The chemical problem at this site on a Prochlorococcus D-amino acid oxidase was its mixed surface. Leucine, isoleucine, proline and phenylalanine lay among charged residues, so a binder had to cover nonpolar patches without stranding the charges beside them. All structures and binding outcomes here were computed, and none was measured in an assay.

Target sequence: MKSLKENFQKANIVIIGAGIIGKFNALELSELGFQVTIIDPTQLKNSSNAALGLLMGNMYQKRRGRSWNLRKQSIELWPQWIKFLQKFNYELNIEKPLIQLTTNEEKFKKLEKFVFENNDPTLLILERDSILIKNINKAFQTKNIKGIISFKDGRINALSLLQTLDKYLKHKKVNYLQGEIIKIRKSNNQWISTTRNNENIKSDMVILCNSLKAIDLIDSRSHNIKLKPVLGQAIEIEINDAEVDLLSLPKQFNINGKNIISKSKNKLIIGSTDEYSTKPEKNTFEKLTNFLDKKPNWLEKGKISKKWYGIRSRPDGEPSPIMKNLEDGLIICTGFYKNGFLLAPACSKWVANEIKNYLY

The starting design, an 85-residue minibinder, faced the site with its first two helices: NKSKIFEKVEVLKEFAEEGDKGSFKYLYIYIAEKLVKNGKITEKEAKILIKRMKKIMKFASKKKKGLLEAYKYFAVFIKGLRKEN

Modelled complex:
């Protein structure tokens, strides 16, 4: 009879895809003592690098079901992982709070009702006569901005997090391979993953974390998983700091669905578009800066200094994310849409539990 | 109502202990403004409280120590208000 400890220590696991979900699973499973190989066609950069790093779970208004439970779990897990990862980057942190703003009276009334019914002292309505709201309205040359603040929600620098995870994986000597897996198959209670160059990698388990391409690897299997590509563009804008004091604004906030990150006295980031395409549409500046009835003069005069995009996977016909046992030793984690960074800890914990149950 | 100002003072203490400067500053100002709105302090008193918080945090040798000192100053002030009502 095999002991559970012996199985855990000897199991080797292949993770296909090295975005945030793949790297976080590698983190979790390596900490549990599994032998981990992670493989991705790109070693240094991936679509996760395009993310703004917003960790917005506590403001999710639908407070029931799987979608809420995953968000709640991840919010609780993130502080522990930040403390752990600070061993590899002491500057890594979640910048709090997050502020959700609207100019629409009906949407604001829904937010008020949500805050009132939630009875959470860390989730507050921002009064129109508050210093914060007055300063925001002045900066944006309007009187109509109002909203809520969440002290449990924040932002993490996406690039810093990914680089910190890479430092961890190197420290643990995780087998980090550059390659594209084009086929997987099961043979004699092992999984065989085949690269485009016809190299075979054997493992006890496979975790599919390669976003849209995960579906191509399971097309010969019985499943009904469908994914849509959703492209998100973001820009960094340089502005005239004599016309607005960006440092007087919150570091990160949302107005009418656009996320704004105050990077310095003269630079801000605005994201993201929501494009059902694999190629970025034109008019990025207008799409990202047209979130008020009248654009403030300093924003209208702003110049794009950086422009980037990422392609997200969105489930079609079922809720995000897709986290499933497909077969013995085959797990899929995809379709995280906008919430890959937020949900990465909840995902890796779920994966760890599934692996333990499979192995005993 | 389900949230009270004094419950928020306990949350403020937690932010100070965690070294969460951003959350601390926003909640501190929020509580001060609520006290004005509820008639417990004047606008002038709220401005003094906020200015004092910023000064303590600016001149503290360490961020967490500054947050804890600012919390302590605020908590003593709040305790005085509770005794009056």
């Amino acid at each position: 009879m095999k002991s559970l400890k012996e199985n855990f220590q000897k199991a080797n696991i292949v993770i296909i895809g090295a975005g945030i979900i793949g790297k976080f699973n590698a983190l979790e499973l390596s900490e549990l003592g599994f032998q981990v190989t992670i493989i991705d066609p790109t070693q240094l950069k991936n679509s996760s690098n395009a993310a703004l790093g917003l960790l917005m779970g506590n403001m999710y208004q639908k407070r029931r079901g799987r979608s809420w439970n995953l968000r709640k779990q991840s919010i609780e897990l993130w502080p522990q992982w930040i403390k752990f990862l600070q061993k590899f980057n002491y500057e890594l942190n979640i910048e709090k709070p997050l502020i959700q703003l609207t100019t629409n009276e009906e949407k604001f009334k829904k937010l008020e009702k949500f805050v009132f019914e939630n009875n959470d002292p860390t989730l507050l309505i921002l009064e129109r006569d508050s210093i914060l709201i007055k300063n925001i309205n002045k900066a944006f040359q309007t009187k109509n901005i109002k909203g809520i603040i969440s002290f449990k929600d924040g932002r993490i620098n996406a690039l810093s997090l990914l680089q910190t995870l890479d430092k961890y994986l190197k420290h643990k000597k995780v087998n980090y391979l550059q390659g594209e897996i084009i086929k997987i198959r099961k043979s004699n209670n092992q999984w065989i993953s085949t690269t485009r160059n016809n190299e075979n990698i054997k493992s006890d388990m496979v975790i599919l974390c390669n976003s849209l391409k995960a579906i191509d690897l399971i097309d010969s299997r019985s499943h009904n998983i469908k994914l849509k590509p959703v492209l998100g563009q973001a820009i960094e804008i340089e502005i005239n700091d004599a016309e607005v004091d960006l440092l007087s604004l919150p570091k990160q906030f949302n107005i009418n669905g656009k996320n704004i990150i105050s990077k310095s006295k003269n630079k801000l980031i605005i994201g993201s578009t929501d494009e059902y395409s694999t190629k970025p549409e034109k008019n990025t500046f207008e799409k990202l800066t047209n979130f008020l009835d009248k654009k403030p003069n300093w924003l209208e005069k702003g110049k794009i200094s950086k422009k980037w995009y990422g392609i997200r996977s969105r489930p079609d016909g079922e809720p995000s994310p897709i986290m499933k046992n497909l077969e013995d030793g085959l797990i899929i984690c995809t379709g995280f849409y906008k919430n890959g960074f937020l949900l990465a800890p909840a995902c890796s914990k779920w994966v760890a539990n599934e692996i333990k149950n499979y192995l005993y | 109502n389900k949230s009270k100002i004094f419950e928020k003072v306990e949350v403020l203490k937690e932010f100070a202990e965690e070294g969460d400067k951003g959350s601390f500053k926003y909640l501190y100002i929020y509580i001060a403004e609520k006290l004005v709105k509820n008639g417990k302090i004047t606008e002038k008193e709220a401005k003094i409280l906020i200015k004092r918080m910023k000064k303590i945090m600016k001149f503290a040798s360490k961020k967490k120590k500054g947050l804890l000192e600012a919390y302590k100053y605020f908590a003593v002030f709040i305790k005085g208000l509770r005794k009056e009502n």

## Step 1: S23H

S23, in the binder's second helix, rested against target F151. Histidine there was predicted to diminish binding sharply, and no reliable bound arrangement emerged. The ring was probably too large for a position so close to the target.

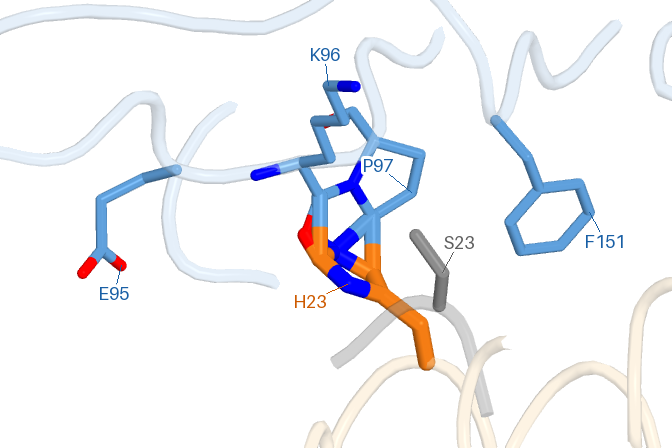
S23H near target E95, K96, P97 and F151, with the old side chain gray, the new one orange and target residues blue. Only one of the repeated predictions is pictured each time, with dashes for its possible hydrogen bonds; a bond that most other predictions lack is treated as absent in the text.

## Step 2: K2R

K2, at the start of the first helix, had no lasting contact with the target. Predicted binding was essentially unchanged. Arginine kept the charge and likewise found no partner, and the starting design remained the incumbent.

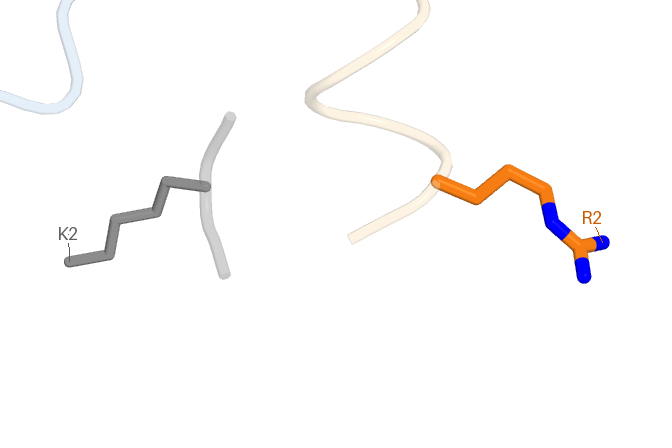
K2R, with the old binder laid onto the new pose and no target residue close enough to draw.

## Step 3: K8L

K8, in the first helix, lay against target L124. The leucine variant was predicted to bind better and became the incumbent. L8 touched both P121 and L124, a nonpolar patch that plausibly suited it better than charged lysine. Elsewhere, binder D20 gained a salt bridge to target K96, while binder Y26 and Y30 reached target I99 and L126, respectively.

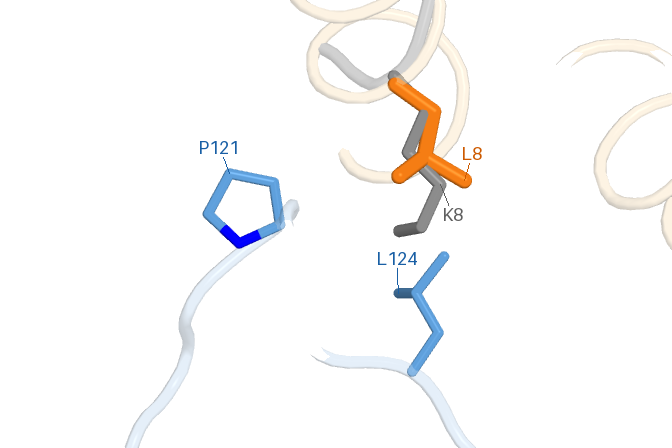
K8L beside target P121 and L124.

## Step 4: L27P and K34N

Both substitutions fell in the second helix, where L27 contacted target F151 and K34 had no steady partner. Together they made predicted binding far weaker, leaving the binder without a dependable placement. Proline, which disrupts helical hydrogen bonding, was the likelier cause, though neither change was tested alone.

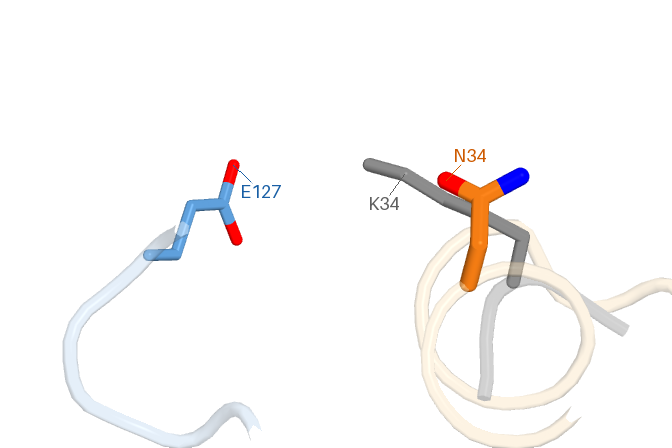
K34N near target E127, with the variant laid onto the earlier design's pose.

## Step 5: L8A and K54E

L8 covered target P121 and L124, whereas K54, in the third helix, stayed clear of the interface. This pair was predicted to diminish binding. Neither new residue held a contact. Alanine was probably too short to reach the patch, although the charge reversal at 54 may also have mattered.

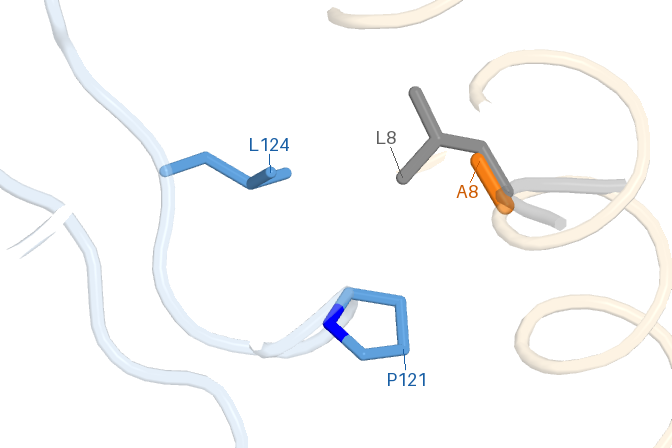
L8A beside target P121 and L124.

## Step 6: K4R and D20W

K4, in the first helix, only grazed target N119, P121 and L124. D20, in the following loop, formed the salt bridge with target K96. The two substitutions were predicted to boost binding, and both passed into the new incumbent.

R4 settled against P121, and W20 lay against target K96 and K152, whose long hydrocarbon stems can accommodate an aromatic ring. Binder S23 gained hydrogen bonds to the backbones of K96 and F151. These additions apparently outweighed losing the salt bridge, Y26's contacts with target I99 and F151, and Y30's with L126. The credit could not be divided between the substitutions.

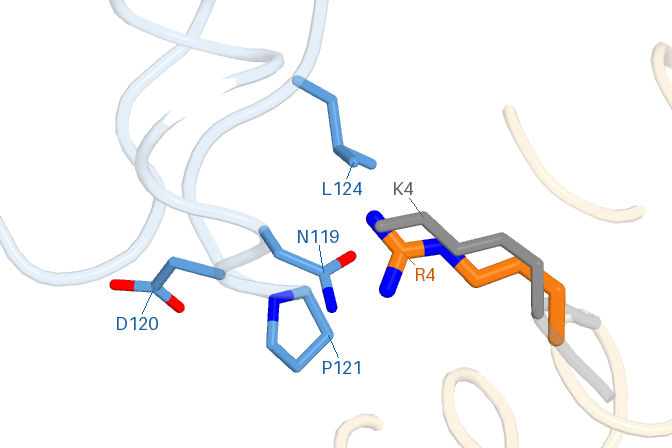
K4R near target N119, D120, P121 and L124.

## Step 7: G22E

G22, early in the second helix, brushed target K96 and P97. With glutamate, the design was predicted to bind worse. E22 hardly engaged those residues either, and the backbone hydrogen bond between binder S23 and target K96 disappeared. A larger side chain may have hindered the helix's close approach.

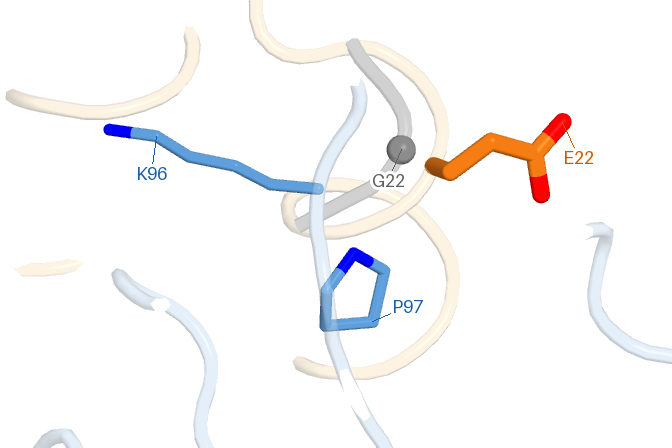
G22E beside target K96 and P97.

## Step 8: E7I and E33F

E7, in the first helix, touched target P121. E33, in the second, lay against target S130 and I131 and hydrogen-bonded to the I131 backbone. Predicted binding was much weaker, with no trustworthy model of the complex. Phenylalanine could not have made that hydrogen bond, a plausible explanation, but E7I may have contributed.

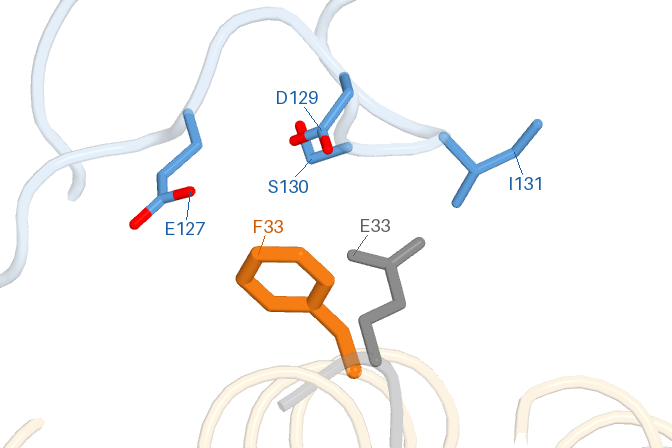
E33F near target E127, D129, S130 and I131, with the variant laid onto the earlier design's pose.

## Step 9: L27Q

L27 still sat against target F151. Glutamine alone was predicted to diminish binding severely, and the binder had no convincing position on the target. Since glutamine fits helices well, the likely cost was placing a polar amide where a nonpolar side chain had met the aromatic ring.

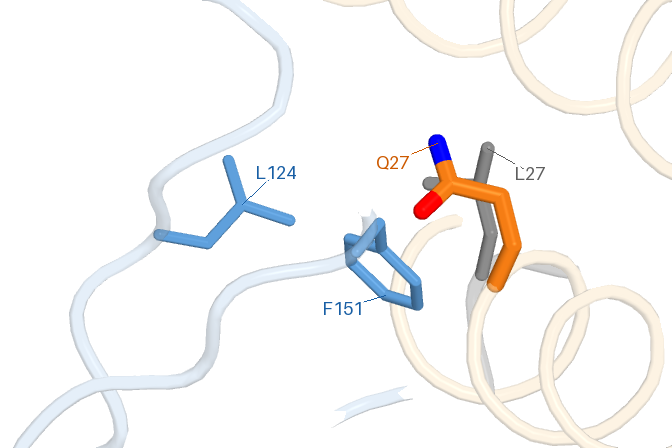
L27Q near target L124 and F151.

## Step 10: F15L and G22E

F15, in the first helix, contacted target T122 and F151, while G22 skimmed K96 and P97. The variant was predicted to bind worse.

L15 retained only F151, and E22 now met target K251 and hydrogen-bonded to its backbone. Binder V11 picked up T122, W20 exchanged K152 for target N93 and I94, and S23 lost its hydrogen bond to F151. The loop appeared to have shifted. Because G22E had been unfavorable alone, the effect of F15L remained unclear.

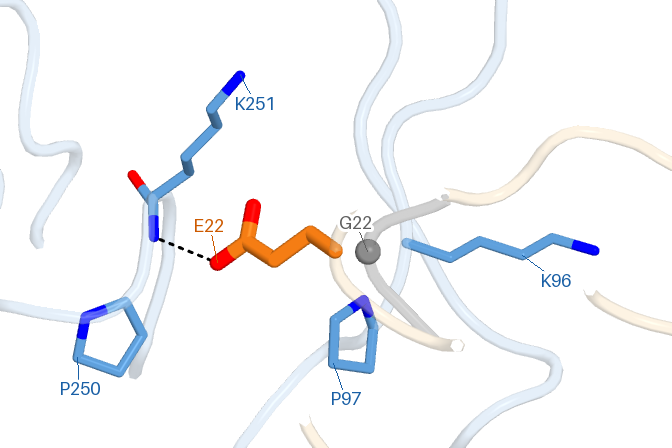
G22E near target K96, P97, P250 and K251.

## Step 11: A60I

A60 occupied a binder loop with no stable target contact. Isoleucine left predicted binding about level and was not kept. I60 also stayed off the target, yet binder Y26 regained target I99 and F151, binder I29 reached I131, and S23 lost its backbone bond to K96. Losing that bond was therefore not always costly, so it could not by itself explain step 7.

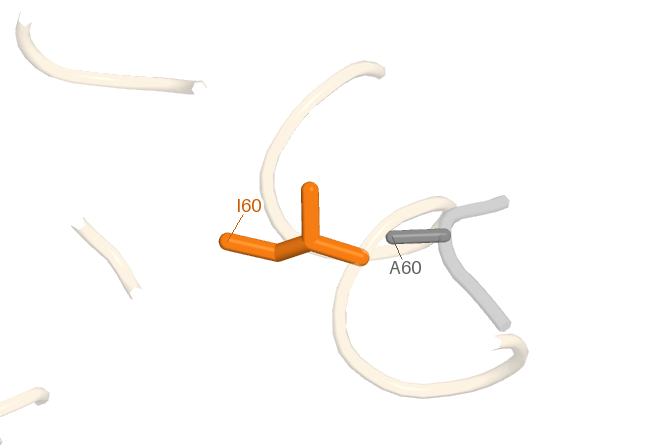
A60I, with no target residue close enough to draw.

## Step 12: E7R

E7 rested on target P121. Reversing its charge made little difference to predicted binding, and the incumbent stood. R7 kept that contact and hydrogen-bonded to target N119, including its backbone. Binder Y26, I29 and Y30 gained target I99, L132 and L126, respectively, but R4 and L8 lost P121. The gains and losses may have cancelled.

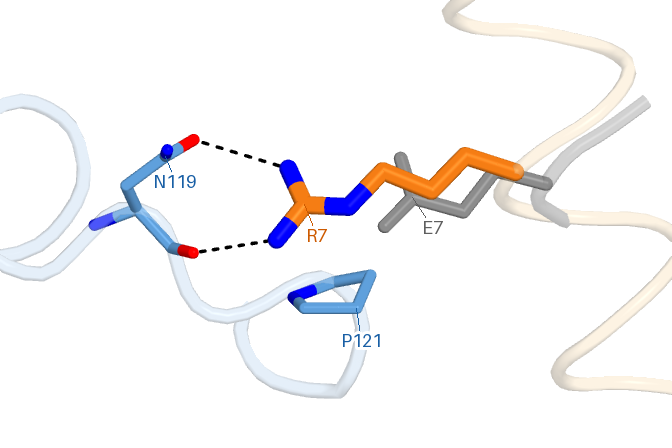
E7R beside target N119 and P121.

## Step 13: L27M and K58R

L27 contacted target F151, and K58, in the third helix, had no regular partner. The variant was predicted to bind about as well as the incumbent and did not replace it. M27 preserved the F151 contact, while R58 remained unengaged. Set against glutamine and proline, methionine suggested that this position needed a nonpolar, helix-compatible residue.

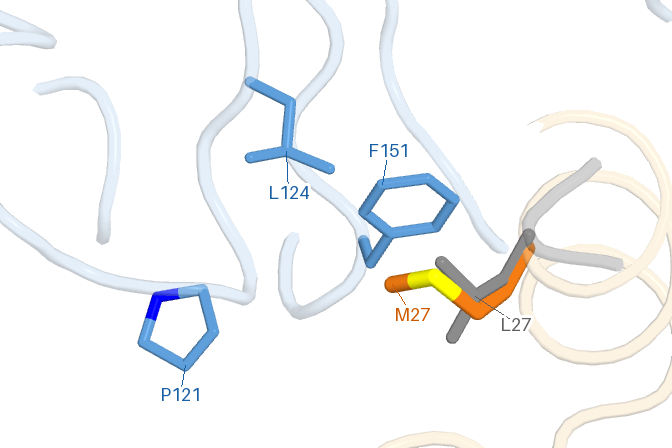
L27M near target P121, L124 and F151.

## What the predictions favored

The best design came from step 6 and carried K4R, K8L and D20W. It had a confidently modelled interface and was predicted to bind far better than the start.

Final sequence: NKSRIFELVEVLKEFAEEGWKGSFKYLYIYIAEKLVKNGKITEKEAKILIKRMKKIMKFASKKKKGLLEAYKYFAVFIKGLRKEN

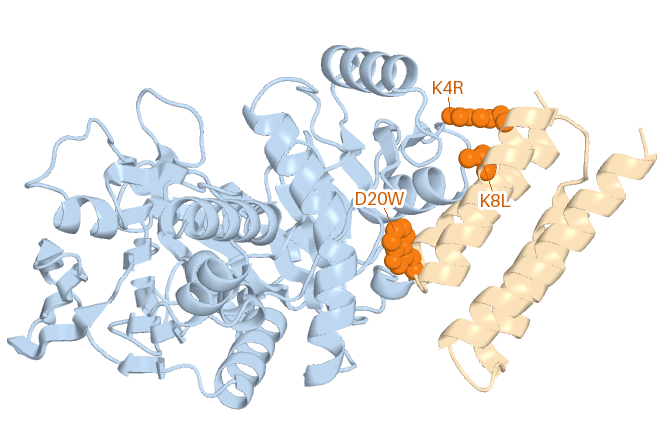
The final complex, with the target pale blue, the binder pale orange and side chains that differ from the start as orange spheres.

The predictions favored nonpolar cover for two target patches. Binder L8, V11 and Y30 covered the P121 and L124 patch, flanked by R4 and E7, while F15 and L27 met F151. Position 8 did best with leucine, and 27 accepted leucine or methionine. Binder Y26, never varied, spanned target P97, L132, I149 and P250.

Near target K96 and F151, the models preferred small residues at binder positions 22 and 23, with W20 (tested only alongside R4) lying against K96 and K152. Polar contacts completed the interface: binder E33 with the I131 backbone, E14 with K152, K34 with E127, and K37 with E127 and D129.

The predictions argued against bulk at 22 or 23 and glutamine at 27. Less certainly, since these came in pairs, they disfavored proline at 27, shortening L8 and replacing E33 with a side chain unable to hydrogen-bond. Substitutions away from the interface offered no predicted gain.